Designing a minibinder for a Phyllobacteriaceae SH3b domain-containing protein

A tyrosine, set beside a proline in a loop, is the landmark of the binding site on this target, an SH3b domain-containing protein from Phyllobacteriaceae. The binder is a 63-residue miniprotein that meets the site with two helices. Every structure and outcome here is computed, and nothing has been measured.

Target sequence: MMNFHINTAAALAVVASTVLAFTGQSHATAFAAWQVAGVPFGDTLNVRKYPSGTSQKQAAYPNGTILQMTGKCTGGLNLLEIAGQPHWKQKQAIRYQWCQVWHDPAQNGGFVSGWVYGKYLTPY

Starting binder: PSEEEIIDFIQDAINIIQQMIDIIKELKGLDPDDEEYKDLVRRLKGLADALKIAIEMFIKELQ

Predicted structure:
């Protein structure tokens, strides 16, 4: 009786610790979530094939959309490397850069990468 | 890549270069210590890297 209770509590503690370690690790490495913001009222942020304002549009998203960032931006910038800075510094860093996003424009589970202009992104 | 995709890439690259040229023309009239000059340099660096990335992506698709 006593041994079963102790073993159960130990097992739960191990599982909880493992889950926290994995969740923390996942949040730090694969995708940063940023939000579309500051696009003019009634307009959308285009996701483009190349980091260019004339490149083929893959999709468009309104203010408030949460985008999964790959972490890569133009100017040699990596979002993971700046994630510890205040949000206003992160926004300033990407203001003139294109940032790569991971999205499903066909809504079929087939995720692809594309580029958005960083002026219209804010850390989430 | 198709002929249309090649032409679209070249047009995108030309557009980036034209923006870089326009910024360089604006820089010629400014004092390097001005905040406007520094802002334009940051824009120019972003465009240069965008062009590099577009070229690298296109070359990768040829392989």
């Amino acid at each position: 009786m006593m041994n079963f209770h102790i073993n159960t509590a130990a097992a739960l503690a191990v599982v909880a610790s493992t889950v926290l370690a994995f969740t923390g690790q996942s949040h730090a490495t694969a995708f940063a979530a940023w939000q579309v913001a500051g696009v003019p009222f009634g307009d959308t942020l285009n996701v483009r094939k190349y980091p260019s304002g004339t490149s083929q549009k893959q999709a468009a998203y309104p203010n408030g959309t949460i985008l999964q960032m790959t972490g890569k931006c133009t100017g040699g910038l990596n979002l993971l490397e700046i994630a510890g800075q205040p949000h206003w510094k992160q926004k300033q860093a990407i203001r003139y850069q294109w940032c790569q996003v991971w999205h499903d424009p066909a809504q079929n589970g087939g995720f692809v990468s594309g580029w958005v202009y960083g002026k219209y992104l804010t850390p989430y | 890549p198709s002929e249309e995709e090649i032409i679209d890439f070249i047009q995108d690259a030309i557009n980036i270069i034209q923006q870089m040229i326009d910024i360089i023309k604006e820089l010629k009239g400014l004092d390097p210590d001005d905040e406007e000059y520094k802002d334009l340099v940051r824009r120019l660096k972003g465009l240069a890297d965008a062009l590099k990335i577009a070229i690298e992506m296109f070359i990768k698709e040829l392989q």

At the start, binder residues F9, A54 and M57 gather around that tyrosine, target Y50, while binder A50 and I53 rest on target P51. Each trial alters the best design so far, called the incumbent, and is compared with it. Substitutions are always in the binder.

What does N15D, in helix 1, do to the starting design?

Result: The variant is a better predicted binder and becomes the incumbent. Both side chains lie against target T54, so the contacts do not explain the gain. Aspartate has nearly the shape of asparagine, which suggests that its charge or its ability to accept hydrogen bonds helps in this setting.

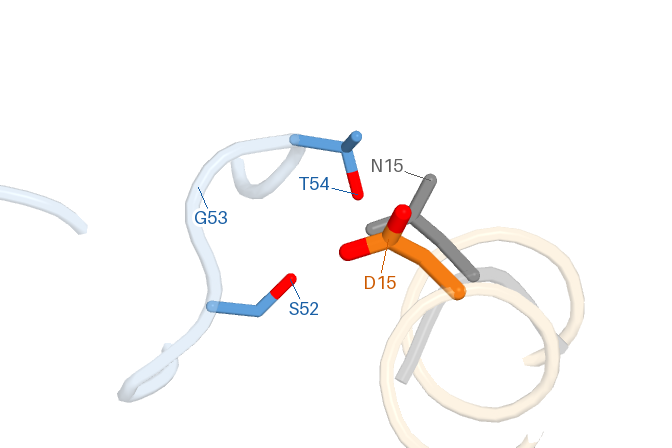
N15D, with the old side chain in gray, the new one in orange, and target S52, G53 and T54 in blue. These views use one predicted model apiece and draw its polar contacts as dashes; the text counts only contacts that most of the models share.

How does Q19N in helix 1 fare together with R43K in helix 2?

Result: The calculation favors the pair, and both are kept. Position 19 has no lasting contact with the target in either form, and lysine leans on target Y96 as arginine did. Neither substitution can be credited alone.

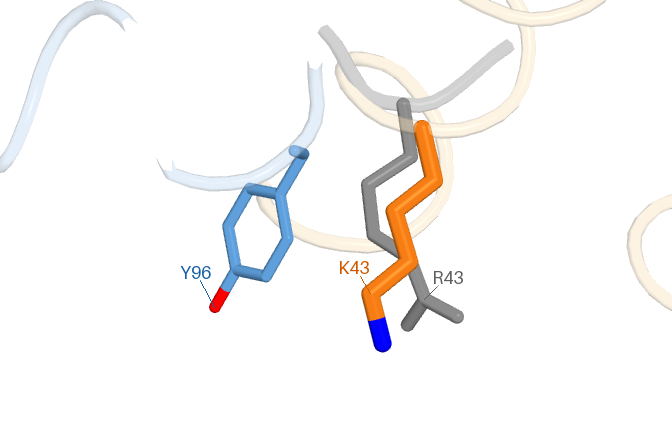
R43K beside target Y96.

What happens with D15P in helix 1?

Result: This is a far poorer predicted binder, and D15 stays. The aspartate lay against target T54, whereas the variant cannot be placed reliably on the target. Proline lacks a backbone amide hydrogen and probably distorts the helix.

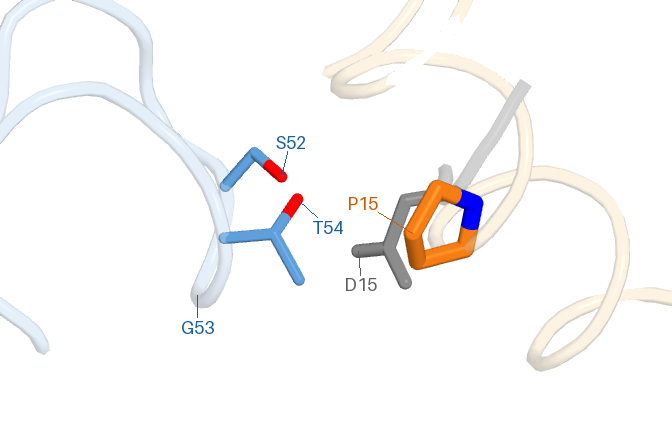
D15P with target S52, G53 and T54.

What comes of combining Q11N and D12T in helix 1?

Result: The combination is favored and becomes the incumbent. Position 11 only grazes target T54, before and after. D12 formed hydrogen bonds with target T54 and S55; threonine gives these up and sits against target Y50. Binder D8 also gains contact with target Q56, including a hydrogen bond to its backbone. The helix may settle better along the loop, though the two substitutions are not separated here.

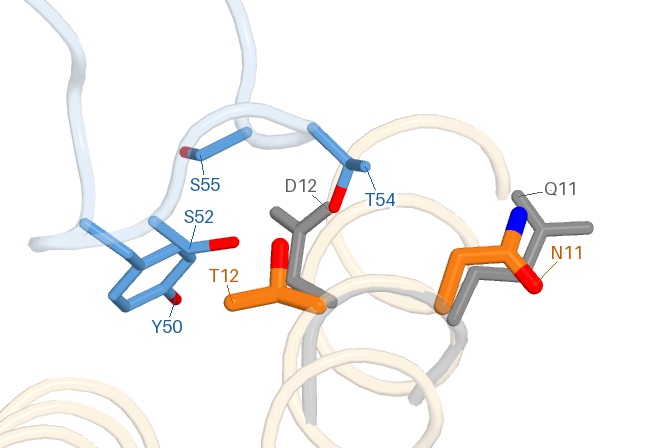
D12T and Q11N with target Y50, S52, T54 and S55, the old binder laid onto the new pose.

How does the design respond to A50Q in helix 2?

Result: The calculation strongly disfavors it, so alanine remains. Glutamine keeps alanine's contact with target P51, adds a hydrogen bond to its backbone and reaches target T74 and W98. However, binder D49 loses its hydrogen bond to the backbone of target G76, and binder I53 leaves target K72. The longer side chain may wedge the helix away from the surface.

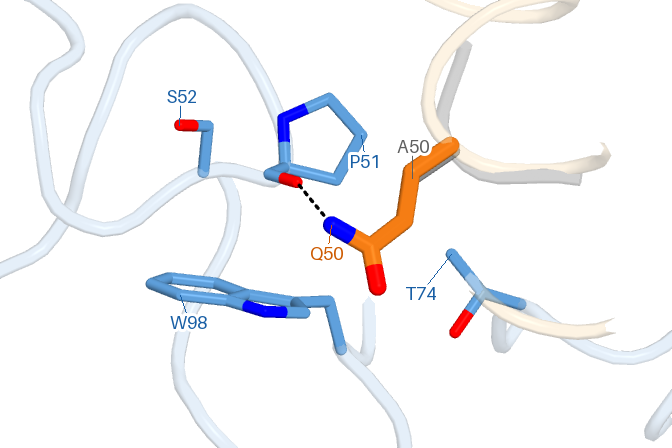
A50Q among target P51, S52, T74 and W98.

What about D39H with K43F, both in helix 2?

Result: Together they make a much poorer predicted binder and are dropped. Both positions still touch target Y96, while binder I53 loses target K72. Two rings may fit here less well than the charged side chains did, but the blame cannot be assigned to either.

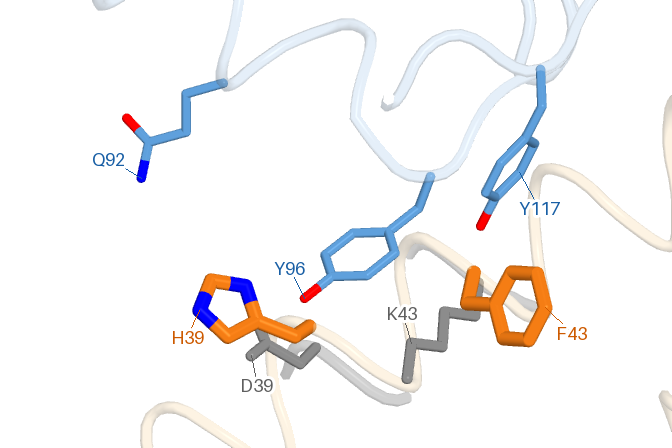
D39H and K43F with target Q92, Y96 and Y117.

Does T12S, in helix 1, change the prediction?

Result: Serine gives a better predicted binder and is carried forward. Like threonine it contacts target Y50, and binder D8 now reaches target Y50 and S55, forming a hydrogen bond with the latter. Removing a methyl group plausibly lets this stretch of helix draw closer to the loop.

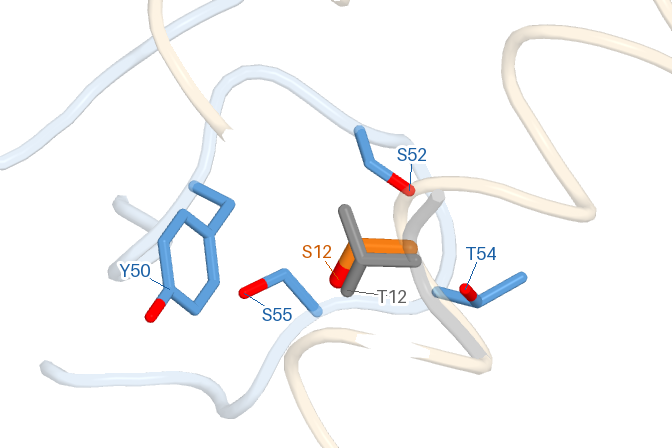
T12S with target Y50, S52, T54 and S55.

What is the effect of N11Y in helix 1?

Result: The prediction is about the same, and the incumbent stands. Asparagine skimmed target T54, and the tyrosine residue forms a hydrogen bond to it through its own backbone, which needs no ring. Binder I53 loses target K72 here too, so that loss alone is unlikely to explain the earlier setbacks.

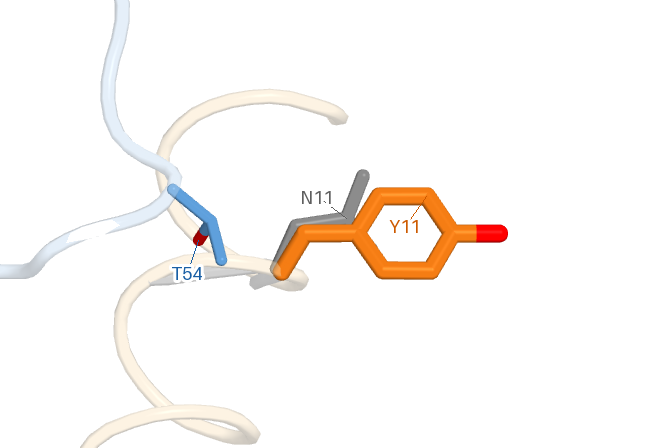
N11Y beside target T54.

Where does E5D, early in helix 1, lead?

Result: It ties with the incumbent and is not kept. A glancing contact with target K49 becomes a salt bridge, and binder E4 gains a hydrogen bond to target Q56. Such polar contacts compete with water, which may be why they bring no clear gain.

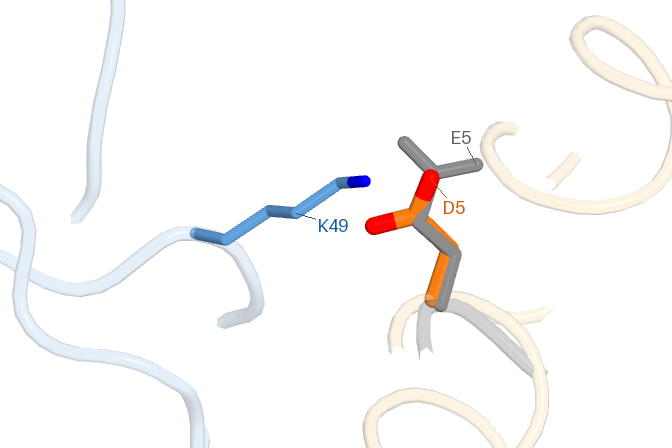
E5D beside target K49.

How do E4R in helix 1 and E61D in helix 2 fare as a pair?

Result: The calculation has no clear preference, so neither is adopted. E4 brushed target Q56, and arginine finds no stable partner. Aspartate at 61 preserves the salt bridge to target K49, while binder I53 loses contact with target P51.

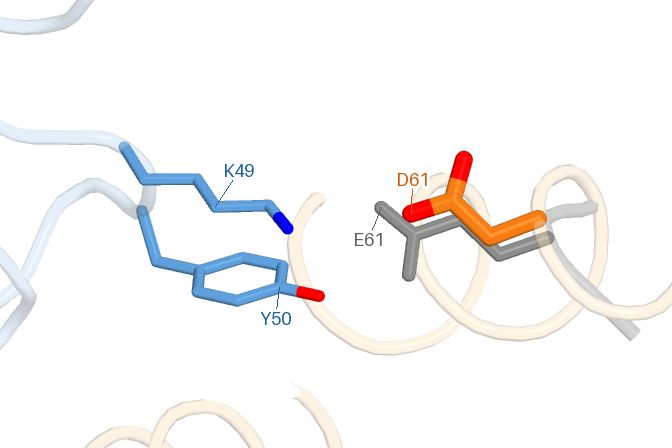
E61D with target K49 and Y50.

What follows from G46T and M57L in helix 2?

Result: The pair is heavily disfavored and is discarded. G46 lay lightly against target T74, G75 and Q97; threonine presses on Q97 and forms a hydrogen bond to it. Leucine keeps methionine's contact with target Y50 but not with K49, and binder I53 parts from target K72. Crowding at 46, shorter reach at 57, or both could be responsible.

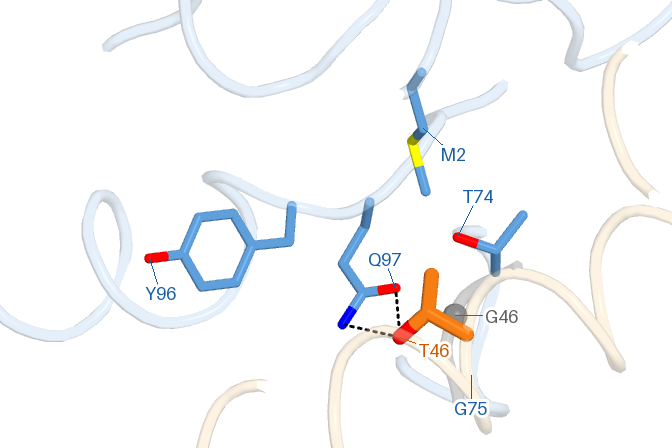
G46T with target T74, G75, Y96 and Q97.

What if S12F in helix 1 is joined by D39Y in helix 2?

Result: The variant is a far poorer predicted binder, and the incumbent holds. S12 touched target Y50 and D39 touched target Y96, but no dependable arrangement emerges for the variant. Since serine outdid threonine, a ring at 12 may be too bulky, although D39Y could contribute.

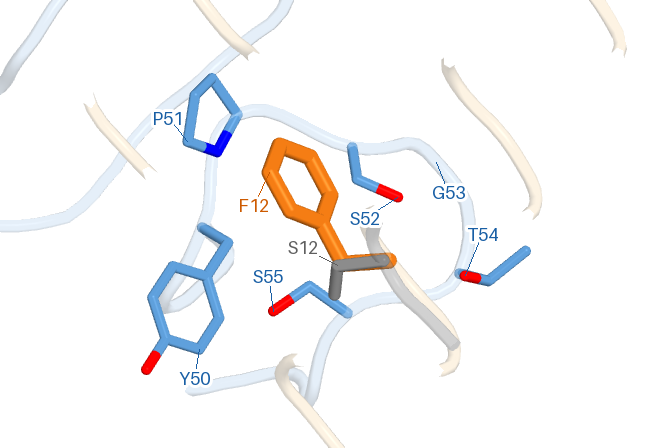
S12F with target Y50, P51, S52 and S55, the variant laid onto the earlier design's pose.

And S12Y in helix 1 with M57W in helix 2?

Result: These are strongly disfavored, and neither is retained. Both original residues contacted target Y50, with M57 also reaching K49, and the variant's placement is too uncertain to read. Two large aromatics may overfill the space around that tyrosine.

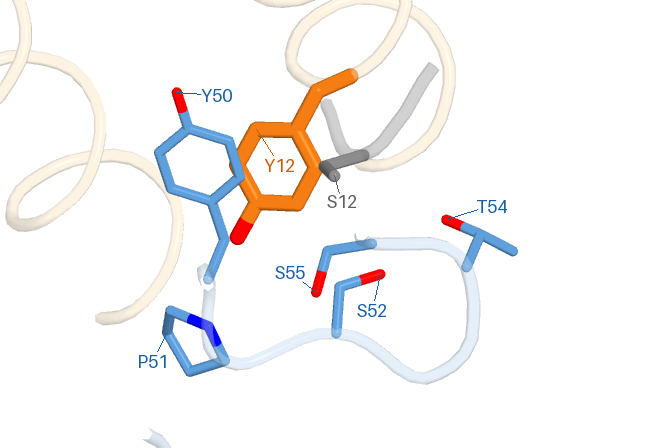
S12Y with target Y50, P51, S52, T54 and S55.

What do D15N in helix 1 and E61D in helix 2 do together?

Result: Predicted binding is essentially unchanged, so D15 and E61 stay. Asparagine keeps the hydrogen bond to target S52 and the contact with T54, but loses the bond to the G53 backbone. At 61, the salt bridge to target K49 fades to a light touch. The earlier advantage of aspartate at 15 may therefore depend on the surrounding sequence.

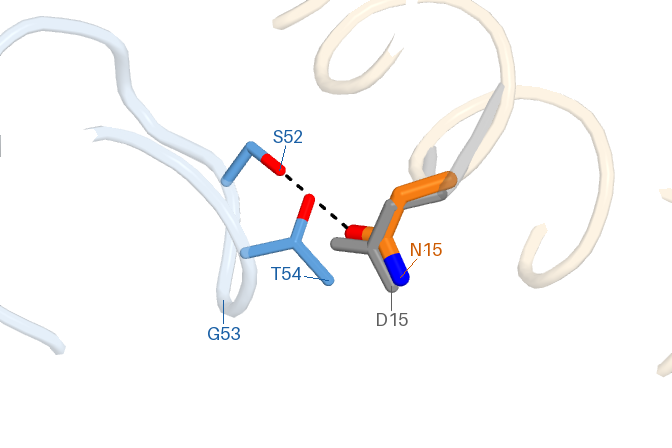
D15N with target S52, G53 and T54.

How does the calculation treat I23A in helix 1 with R42I in helix 2?

Result: It favors them, and both enter the incumbent. Position 23 makes no consistent target contact either way. R42 only grazed target Q97, whereas I42 forms a hydrogen bond to it through the binder backbone. Removing a positive charge that sat near target R95 in the starting design may help, but the trial does not isolate that effect.

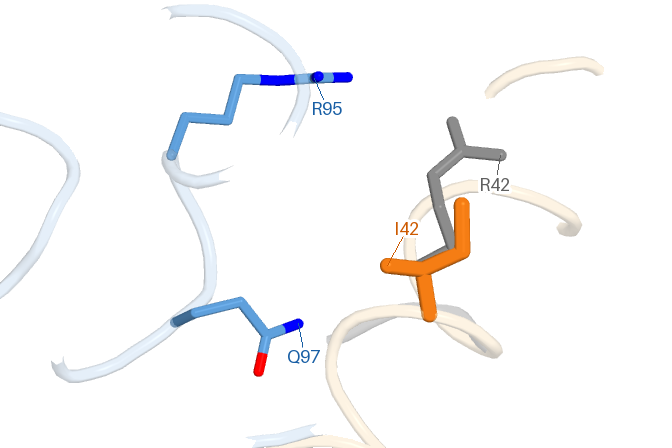
R42I with target R95 and Q97.

What does A50L do in helix 2?

Result: It yields a much poorer predicted binder and is rejected. Alanine fitted against target P51, while the leucine variant finds no convincing position on the target. With both a polar and a nonpolar replacement faring badly, size is the likely problem.

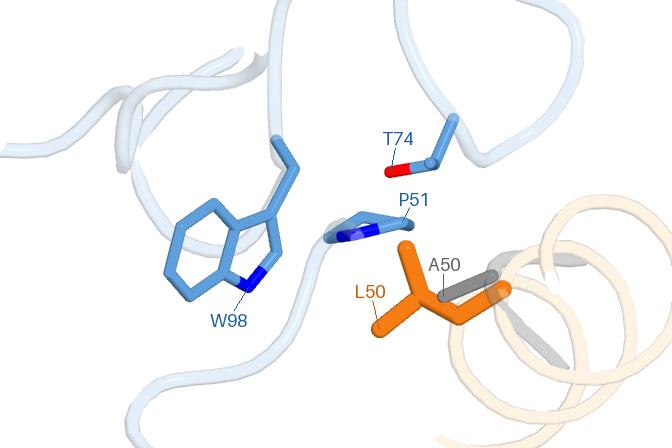
A50L with target P51, T74 and W98.

Does N19S, in helix 1, make a difference?

Result: It comes out about level, and N19 remains. Neither side chain engages the target steadily. The backbone hydrogen bond from binder I42 to target Q97 disappears without evident cost, suggesting that it matters little.

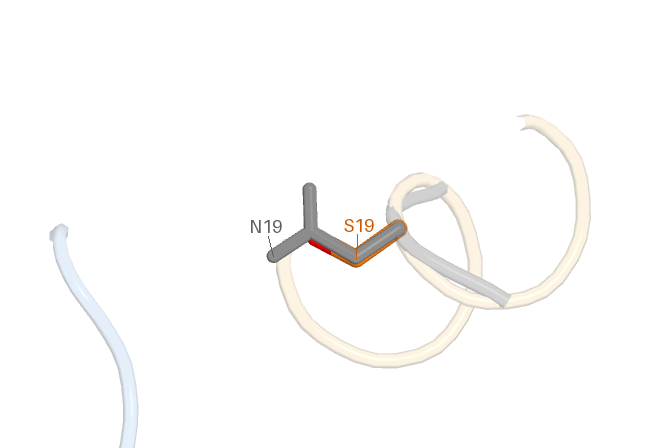
N19S, with no target residue close enough to be drawn.

The best design overall carries Q11N, D12S, N15D, Q19N, I23A, R42I and R43K. It is a far better predicted binder than the start, and its interface is modelled with confidence.

Final binder: PSEEEIIDFINSAIDIIQNMIDAIKELKGLDPDDEEYKDLVIKLKGLADALKIAIEMFIKELQ

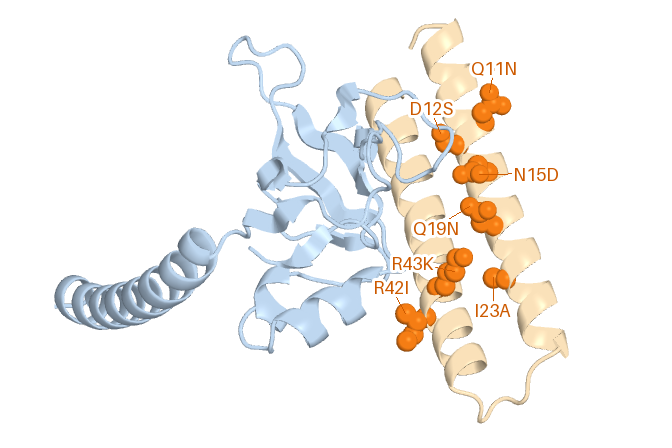
The final complex, with the target in pale blue, the binder in pale orange and side chains that differ from the start as orange spheres.

What does this target want from a binder? The predictions favor a nonpolar center, with binder F9, A54 and M57 on target Y50, binder A50 on P51, and binder I53 across P51, K72 and W115. Along helix 1, they favor a small serine at 12 between aspartates at 8 and 15, which form hydrogen bonds with the target loop from S52 to Q56. On helix 2, the favored design has D49 bonded to the backbone of target G75 and G76, K43 against target Y96, uncharged I42 beside target Q97, and acids at 39 and 61 paired with target R95 and K49. Many of these positions are never varied alone, so their individual worth is uncertain.

The predictions argue most directly against proline at 15 and larger side chains at 50. Rings at 12, 39, 43 and 57, threonine at 46 and leucine at 57 are also suspect, though each is disfavored only as part of a pair. Overall, they favor small side chains where the helices approach the target closely, even when a larger one would add contacts.